# Fitting a nanobody to the helices and tail of a Spo0A domain protein

A surface of leucines, valines and aromatic rings gives a binder plenty to bury, but few directional bonds to fix its orientation. A neighboring loop poses another problem, because its exposed backbone needs hydrogen bond partners once water is displaced. The site considered here has both features. It belongs to a bacterial protein containing the C-terminal domain of sporulation initiation factor Spo0A.

Target: METWHDGEKLLSDIYDLLYRLGLTANYTGFFRISYAIFLSVENPQRLALVTKWLYPEVAKHYGTTWQAVERNIRAAVTLIWNHRSPLLPELFGVPLPPKPRNAQFLAVVAGYFSLSPVA

Starting nanobody: EVQLVESGGGLVQPGGSLRLSCAASGSISGILTMAWYRQAPGKGRELVAGIRSLGDKDYADSVKGRFTISRDNAKNTLYLQMNSLRPEDTAVYYCAFVIWRADLGGVFLYWGQGTLVTVSS

Modelled complex:
Amino acid sequence: METWHDGEKLLSDIYDLLYRLGLTANYTGFFRISYAIFLSVENPQRLALVTKWLYPEVAKHYGTTWQAVERNIRAAVTLIWNHRSPLLPELFGVPLPPKPRNAQFLAVVAGYFSLSPVA
Amino acid sequence: EVQLVESGGGLVQPGGSLRLSCAASGSISGILTMAWYRQAPGKGRELVAGIRSLGDKDYADSVKGRFTISRDNAKNTLYLQMNSLRPEDTAVYYCAFVIWRADLGGVFLYWGQGTLVTVSS
């Protein structure tokens, strides 16, 4: 009974949050960053070295390179930070910090969705 | 460092109520997710209720309508109001916080020590 770990619901919730943060499905990297967040919620160890444990898996899923995934996520984070949703301080703290690196952004958003009992 | 302290457990008769509290202190840049878990003897730890920093709540089916999760952001404190308690609610209840720590550049899961709830006639 892990209502927050239903994969279809988790992905839907990730899409909704990203939309509220100013990112839309028209952005090329929308589904790539969404999947990166999903994988990070499933296994936070992927965030220990994103170029080895996360981006290659996202790249495999979408038929691209991990370098393209990195660029897509970096651009997405930039778009989000420039949008300045009032939700950003709720997630990243007050005062709002400067734009984070990809791994830090992913860690915060994945943490927001994390309710699994991790022993 | 971050510490979580639960309180409010105890012995209560079936049908009774208890309110659990969990206060977080220490190096906190943001609290992303807060939850109550419980572990009954001989069983695994299970999610009871969660609340996300943006306000979304969720409950285990077994407690819906009886338990209410809430928080006080000013005090970094999480609550669980437990009404209509049943013997099967007997467990050690743990709070868990997922916390963004800018000082360490990371997101970490913290657990409280646990507080025992016994529901017995």
């Amino acid at each position: 009974m892990e209502t927050w770990h239903d994969g279809e619901k988790l992905l839907s919730d990730i899409y909704d949050l990203l939309y509220r943060l100013g990112l839309t499905a028209n952005y090329t990297g929308f589904f790539r960053i969404s999947y990166a967040i999903f994988l990070s919620v499933e296994n936070p160890q992927r965030l220990a070295l994103v170029t080895k444990w996360l981006y290659p898996e996202v790249a495999k899923h979408y038929g691209t390179t991990w370098q393209a995934v990195e660029r897509n996520i970096r651009a997405a984070v930039t778009l989000i930070w420039n949008h300045r949703s009032p939700l950003l301080p709720e997630l990243f703290g007050v005062p709002l910090p400067p734009k984070p690196r990809n791994a830090q952004f992913l860690a915060v958003v994945a943490g927001y969705f994390s309710l699994s009992p991790v022993a | 460092e971050v510490q979580l302290v639960e309180s409010g457990g105890g012995l209560v008769q079936p049908g009774g109520s208890l309110r659990l509290s969990c206060a977080a202190s220490g190096s906190i840049s943001g609290i992303l997710t807060m939850a109550w878990y419980r572990q009954a003897p001989g069983k695994g730890r299970e999610l009871v209720a969660g609340i996300r920093s943006l306000g979304d709540k969720d409950y285990a089916d077994s407690v819906k309508g009886r338990f209410t999760i809430s928080r006080d952001n000013a005090k970094n404190t999480l609550y669980l109001q437990m009404n209509s308690l049943r013997p099967e609610d007997t467990a050690v209840y743990y709070c868990a916080f997922v916390i963004w720590r800018a000082d360490l550049g990371g997101v970490f899961l913290y657990w409280g020590q646990g507080t025992l709830v016994t529901v017995s006639s």

All structures and outcomes here are computed predictions about the interface, not measurements. Numbering runs sequentially along each chain and follows no antibody scheme. Every substitution is in the nanobody, made on the best design so far and compared with it.

## CDR1, CDR2 and the surface around target Y112

Trial 1 is L54F, replacing a CDR2 leucine that rests against target L87, E90, L91 and Y112. Predicted affinity falls. The nanobody shifts, and the ring meets target L91, Y112 and F113 while leaving L87 and E90. It probably cannot fit where the branched leucine sits.

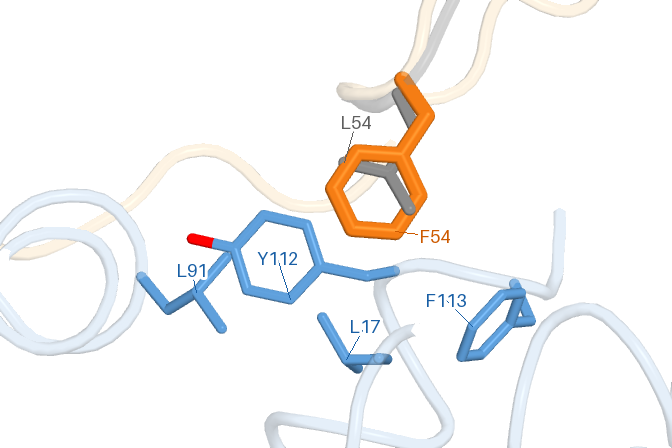
L54F near target L17, L91, Y112 and F113 (blue), with the old side chain gray, the new one orange, and the old binder laid onto the new pose. Each close-up shows one of several predicted models, with close polar atoms joined by dashes; a bond that most other predictions lack is treated as absent in the text.

In trial 2, R52F removes a CDR2 arginine that lies against target W4, Y112 and F113 and forms a salt bridge with D13. The calculation strongly disfavors it, and no reliable binding arrangement emerges. Even among aromatic neighbors, a ring apparently cannot replace arginine's reach and polar tip.

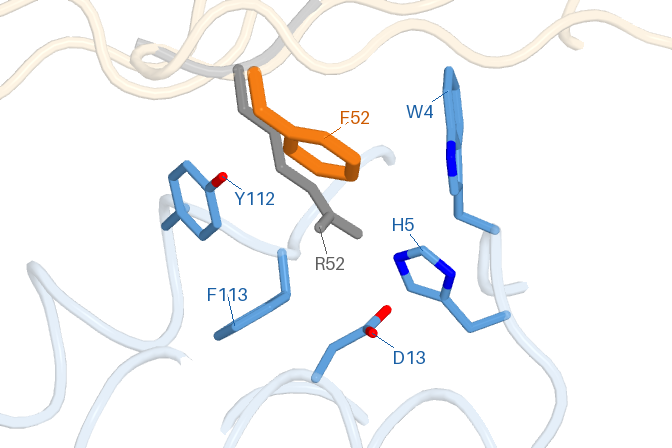
R52F with target W4, D13, Y112 and F113.

Trial 3, T33Y, enlarges a CDR1 threonine that touches target L115. This is predicted to weaken binding. Tyrosine still touches only L115, and binder A60 loses contact with target M1, so the added bulk seems to bring no useful new partner.

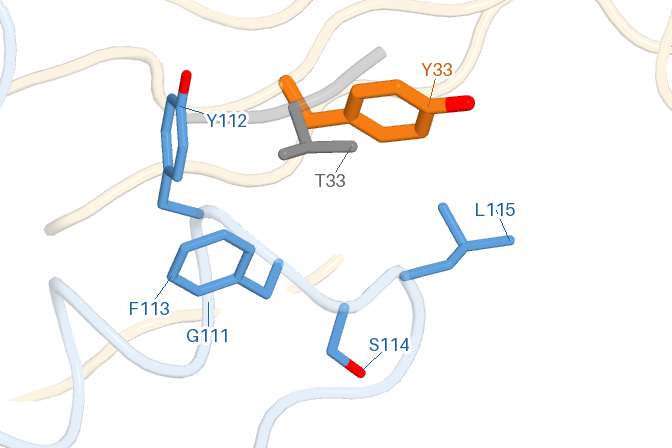
T33Y beside target G111 through L115.

Next door, binder L32 nestles among target L91, V108, G111 and Y112. Trial 4 removes its side chain with L32G, at a large predicted loss. The complex can no longer be modelled with confidence, plausibly because glycine leaves a hydrophobic hollow empty and loosens CDR1.

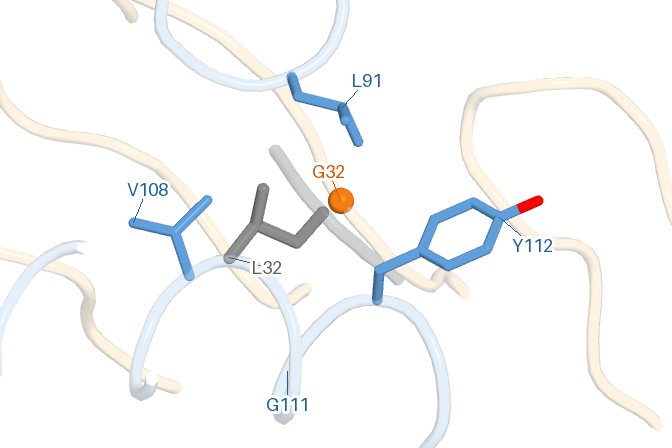
L32G among target L91, V108, G111 and Y112.

Trial 5 is D56I, at a CDR2 aspartate that only grazes target Y112. Predicted affinity is essentially unchanged, and the substitution is not kept. Isoleucine makes the same glancing contact, suggesting that this position is too peripheral for added hydrophobicity to count.

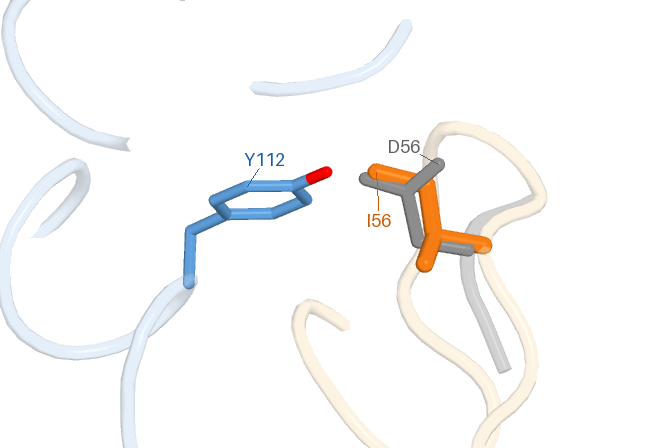
D56I beside target Y112.

With L54R, trial 6 puts a positive charge in place of the leucine contacting target L87, E90, L91 and Y112. It is predicted to be very damaging, and the nanobody's placement becomes uncertain. Arginine could in principle pair with target E90, but the cost of bringing charge among the leucines likely dominates.

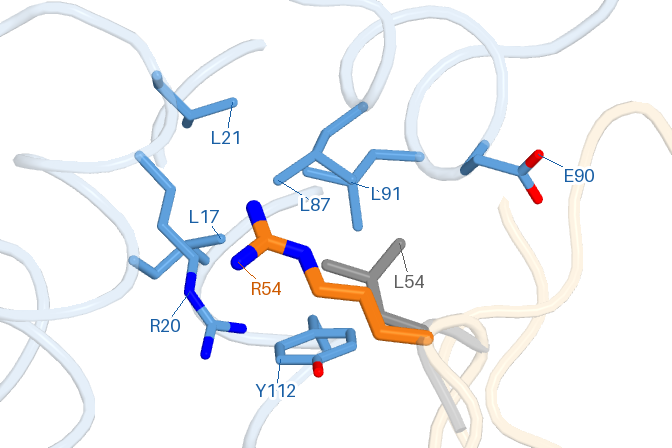
L54R laid onto the earlier design's pose, near target R20, L87, E90, L91 and Y112.

## Along the target helix from A107 to F113

Trial 7 moves to CDR3 with V107F, where the valine touches target A107 and V108. Predicted affinity drops sharply. Phenylalanine reaches target P44, A110, G111 and S114 instead, and binder D56 gains a salt bridge to target R20 and a hydrogen bond to Y112. However, binder L32 loses target L91, and binder W100 loses its hydrogen bond to the target F92 backbone. The ring may win its new contacts by unseating more valuable ones.

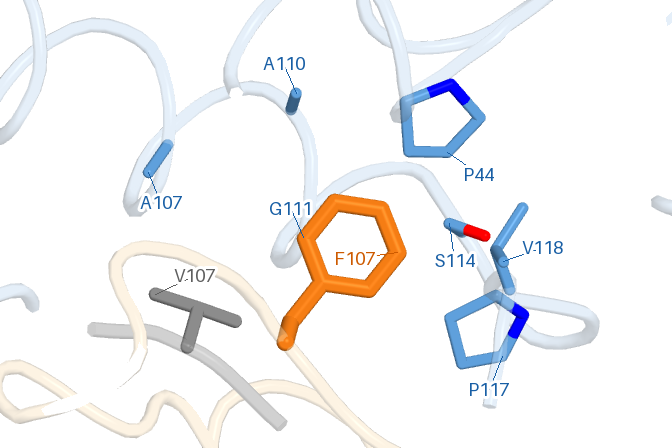
V107F with target P44, A107, A110, G111 and S114.

In trial 8, L32F puts an aromatic ring where leucine meets target L91, V108, G111 and Y112. The calculation heavily disfavors it and yields no dependable complex. Since phenylalanine is also hydrophobic, size or shape is the likely obstacle.

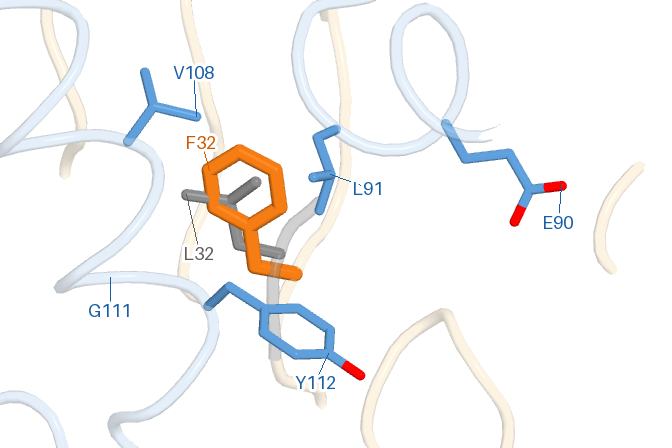
L32F among target E90, L91, V108, G111 and Y112.

Trial 9, R52A, shortens the arginine that contacts target W4, D13, Y112 and F113. Binding is predicted to weaken greatly. Alanine retains only the Y112 contact, and losing the salt bridge along with the other aromatic contacts probably explains the cost.

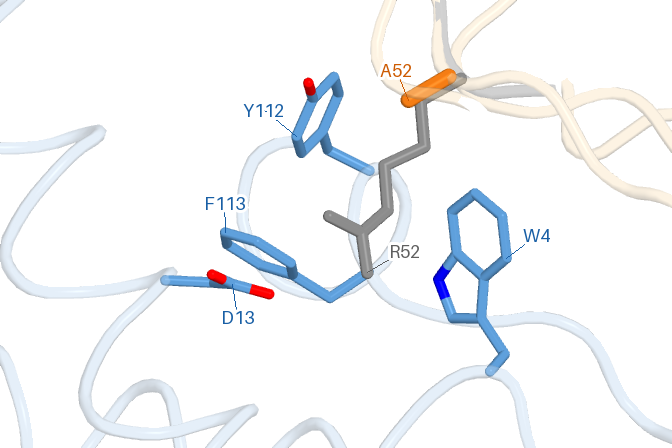
R52A with target W4, D13, Y112 and F113.

Trial 10 takes the same arginine away from target D13 and the aromatic cluster with R52G. The predicted loss is again large, this time without a trustworthy docked structure. Glycine has no side chain to offer those partners and may also make CDR2 more flexible.

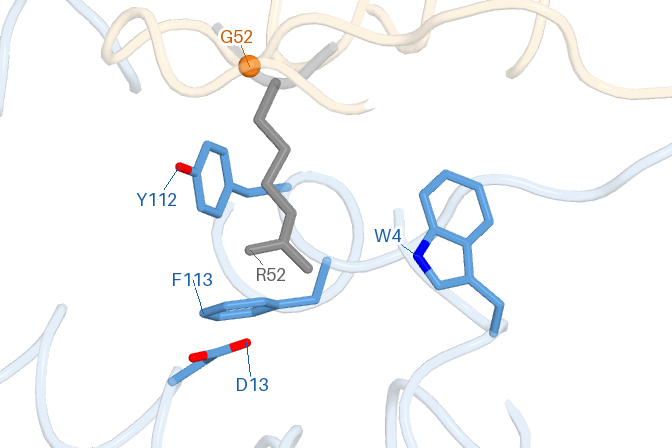
R52G with target W4, D13, Y112 and F113.

L32Y, in trial 11, replaces the leucine lying between target L91 and the helix bearing V108, G111 and Y112. Predicted affinity falls steeply, and the binding geometry is unresolved. Tyrosine presumably crowds the space as phenylalanine would, with a hydroxyl to accommodate as well.

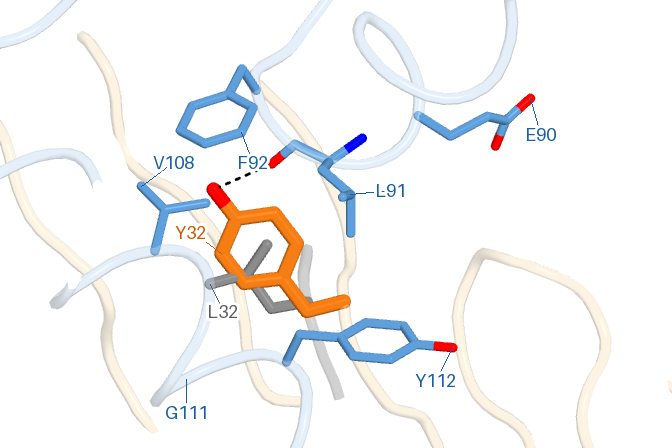
L32Y among target L91, F92, V108, G111 and Y112.

Trial 12 is S53F, at a CDR2 serine that just brushes target E90, L91 and Y112. It is predicted to be highly damaging. There is no convincing model of the complex to explain why, but a residue with little contact may still have little room to grow.

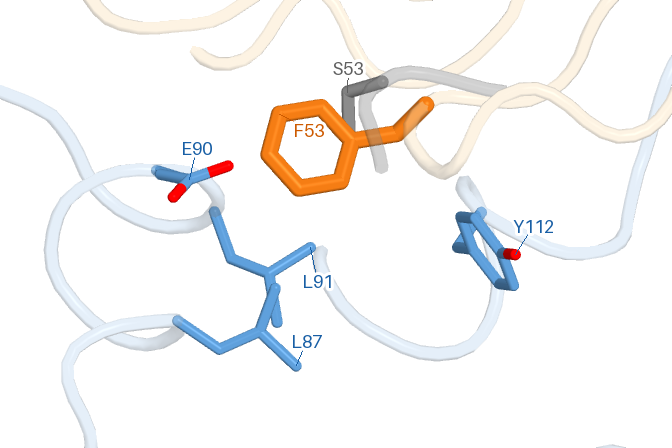
S53F near target L87, E90, L91 and Y112.

In trial 13, R52L offers a branched hydrocarbon in place of the arginine spanning target W4, D13, Y112 and F113. This is strongly disfavored by the calculation, with no well-defined binding mode. Taken together, the substitutions here suggest that nonpolar contact cannot stand in for a long, charged hydrogen bond donor.

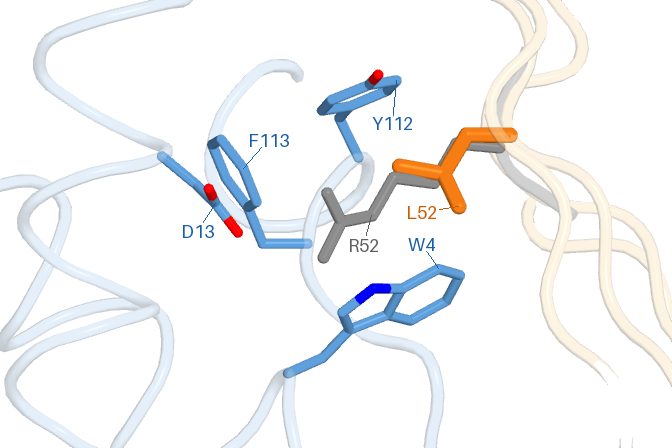
R52L with target W4, D13, Y112 and F113.

Trial 14, L32S, brings a small polar residue to the leucine's place among target L91, V108, G111 and Y112. A large predicted loss follows, and the nanobody cannot be positioned reliably. Serine is probably both too short and too polar. The starting sequence remains the best design so far.

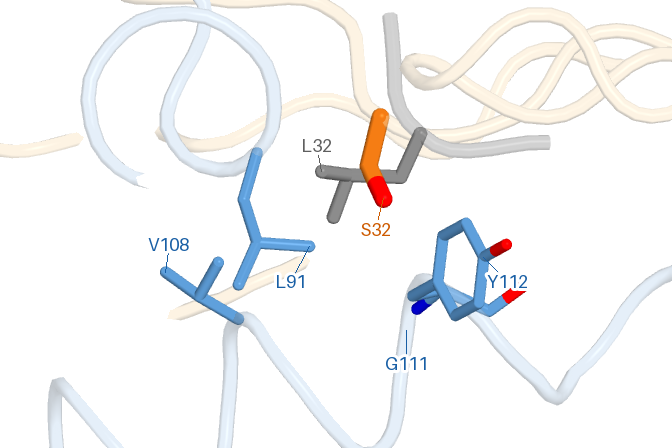
L32S among target L91, V108, G111 and Y112.

## Where the target helix meets its tail

Trial 15 is V98R, at a CDR3 valine that touches target G111. Predicted affinity rises, and this becomes the best design so far. Arginine keeps the G111 contact, lies against target S114 and hydrogen bonds to it, and also bonds to the backbone of target S116 and V118. Nearby, binder R52 gains a hydrogen bond to the target F113 backbone and a contact with L115, while binder T33 now touches target Y112.

The likely advantage is reach combined with polarity. Arginine's hydrocarbon stem can do the valine's job while its tip donates hydrogen bonds to the tail, whose carbonyls are more available than those within a helix.

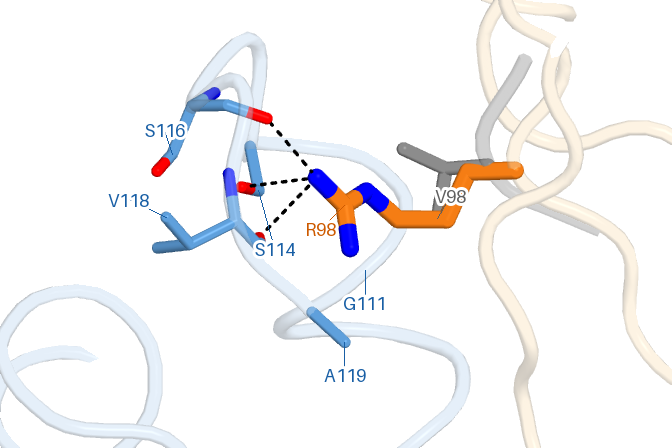
V98R with target G111, S114, S116, V118 and A119.

On that background, trial 16 adds T33V, at the threonine now touching target Y112 and L115. The calculation favors it, making V98R+T33V the best design so far. Valine holds Y112 but gives up L115. Binder K75 gains a salt bridge to target E90, and binder R98 no longer presses against target S114, though their hydrogen bond remains.

Swapping a hydroxyl for a methyl preserves threonine's compact shape, unlike the earlier tyrosine, and may better suit the neighboring aromatic ring. The new salt bridge could contribute too.

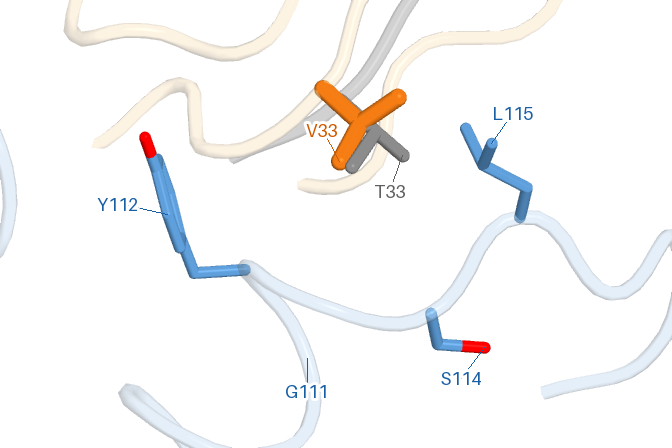
T33V with target G111, Y112, S114 and L115.

## The hydrophobic patch and its rim

In trial 17, L32D replaces a leucine that now contacts target L91, V108 and G111. Binding is predicted to weaken severely, and no credible arrangement is found. Aspartate branches much as leucine does, but stripping water from its charge in this nonpolar setting is likely to be costly.

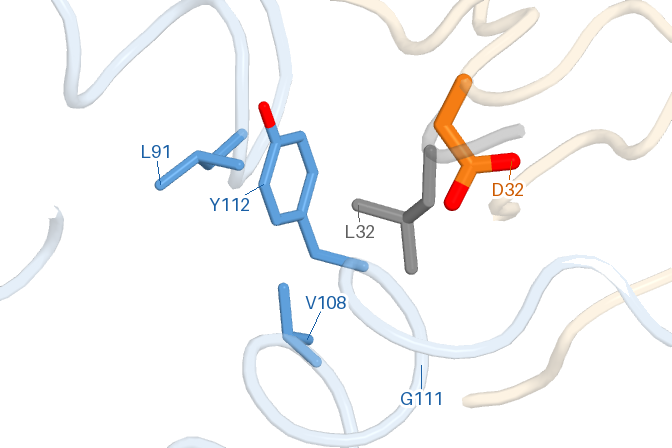
L32D among target L91, V108, G111 and Y112.

Trial 18, Y59F, removes the hydroxyl from a CDR2 tyrosine with no persistent target contact. It is predicted to be tolerated, with no clear gain, and is not carried forward. Phenylalanine also stays clear of the target. Some polar contacts elsewhere disappear, including the bridge from binder K75 to target E90, which cautions against giving that bridge much credit for the effect of T33V.

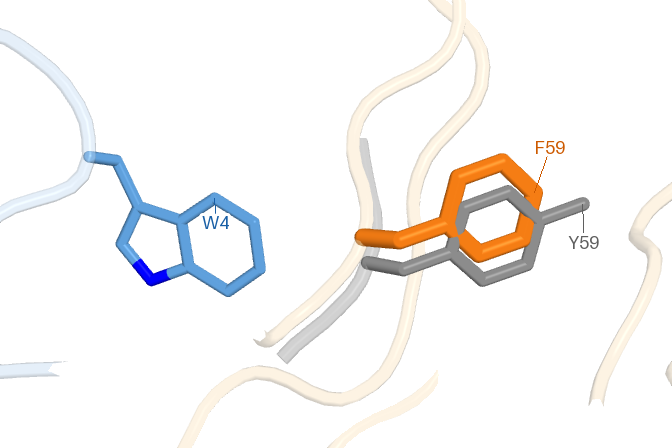
Y59F with target W4.

Trial 19 is L54Y, at the leucine still seated against target L87, E90, L91 and Y112. The result is a large predicted loss. Tyrosine keeps only L87, and the effects spread: binder Y37 loses its bond to the target S116 backbone, binder R52 leaves target L115, and binder K75 parts from target E90. As with phenylalanine, a rigid ring seems to fit this patch poorly.

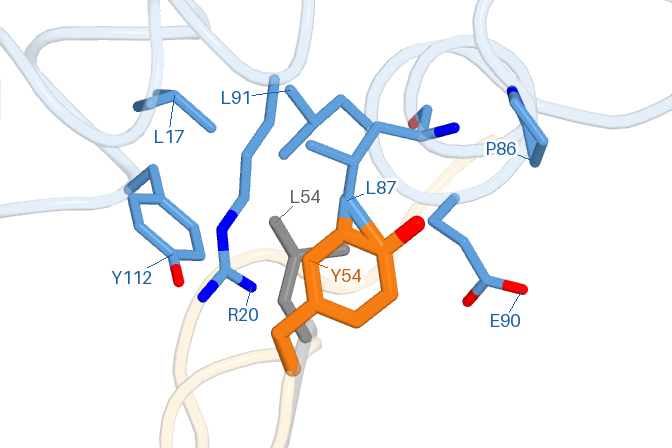
L54Y near target R20, P86, L87, E90, L91 and Y112.

## The interface as a whole

The best design overall is T33V+V98R, which has a confidently modelled interface and is predicted to bind more strongly than the starting nanobody.

Final sequence: EVQLVESGGGLVQPGGSLRLSCAASGSISGILVMAWYRQAPGKGRELVAGIRSLGDKDYADSVKGRFTISRDNAKNTLYLQMNSLRPEDTAVYYCAFRIWRADLGGVFLYWGQGTLVTVSS

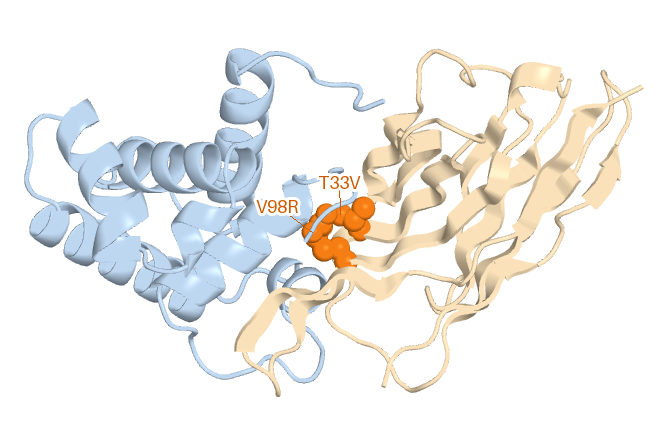
The final complex, with the target pale blue, the binder pale orange, and the side chains of T33V and V98R as orange spheres.

Against the target's helices, the predictions favor compact aliphatic side chains: leucine at binder positions 32 and 54, and valine at 33 and 107. Binder L32 looks especially exacting, since smaller, aromatic and charged replacements all bring large predicted losses. Binder W100 also contacts this surface, at target F92, Q104 and V108, though no trial varies it.

Where the helix ends and the tail begins, the predictions favor long hydrogen bond donors, namely arginine at binder positions 52 and 98. In the final model, binder R52 bonds to the backbone of target Y112 and F113, so its value may extend beyond its initial salt bridge. Binder R98 and the untested Y37 bond to the tail.

The changes to avoid are aromatic rings at binder positions 32, 33, 52, 53, 54 and 107, charge in place of either leucine, and loss of R52. The substitutions tried at peripheral positions 56 and 59 make little difference. Overall, the calculation prefers a binder that fits the hydrophobic patch without crowding it and supplies polar partners to the exposed backbone beside it.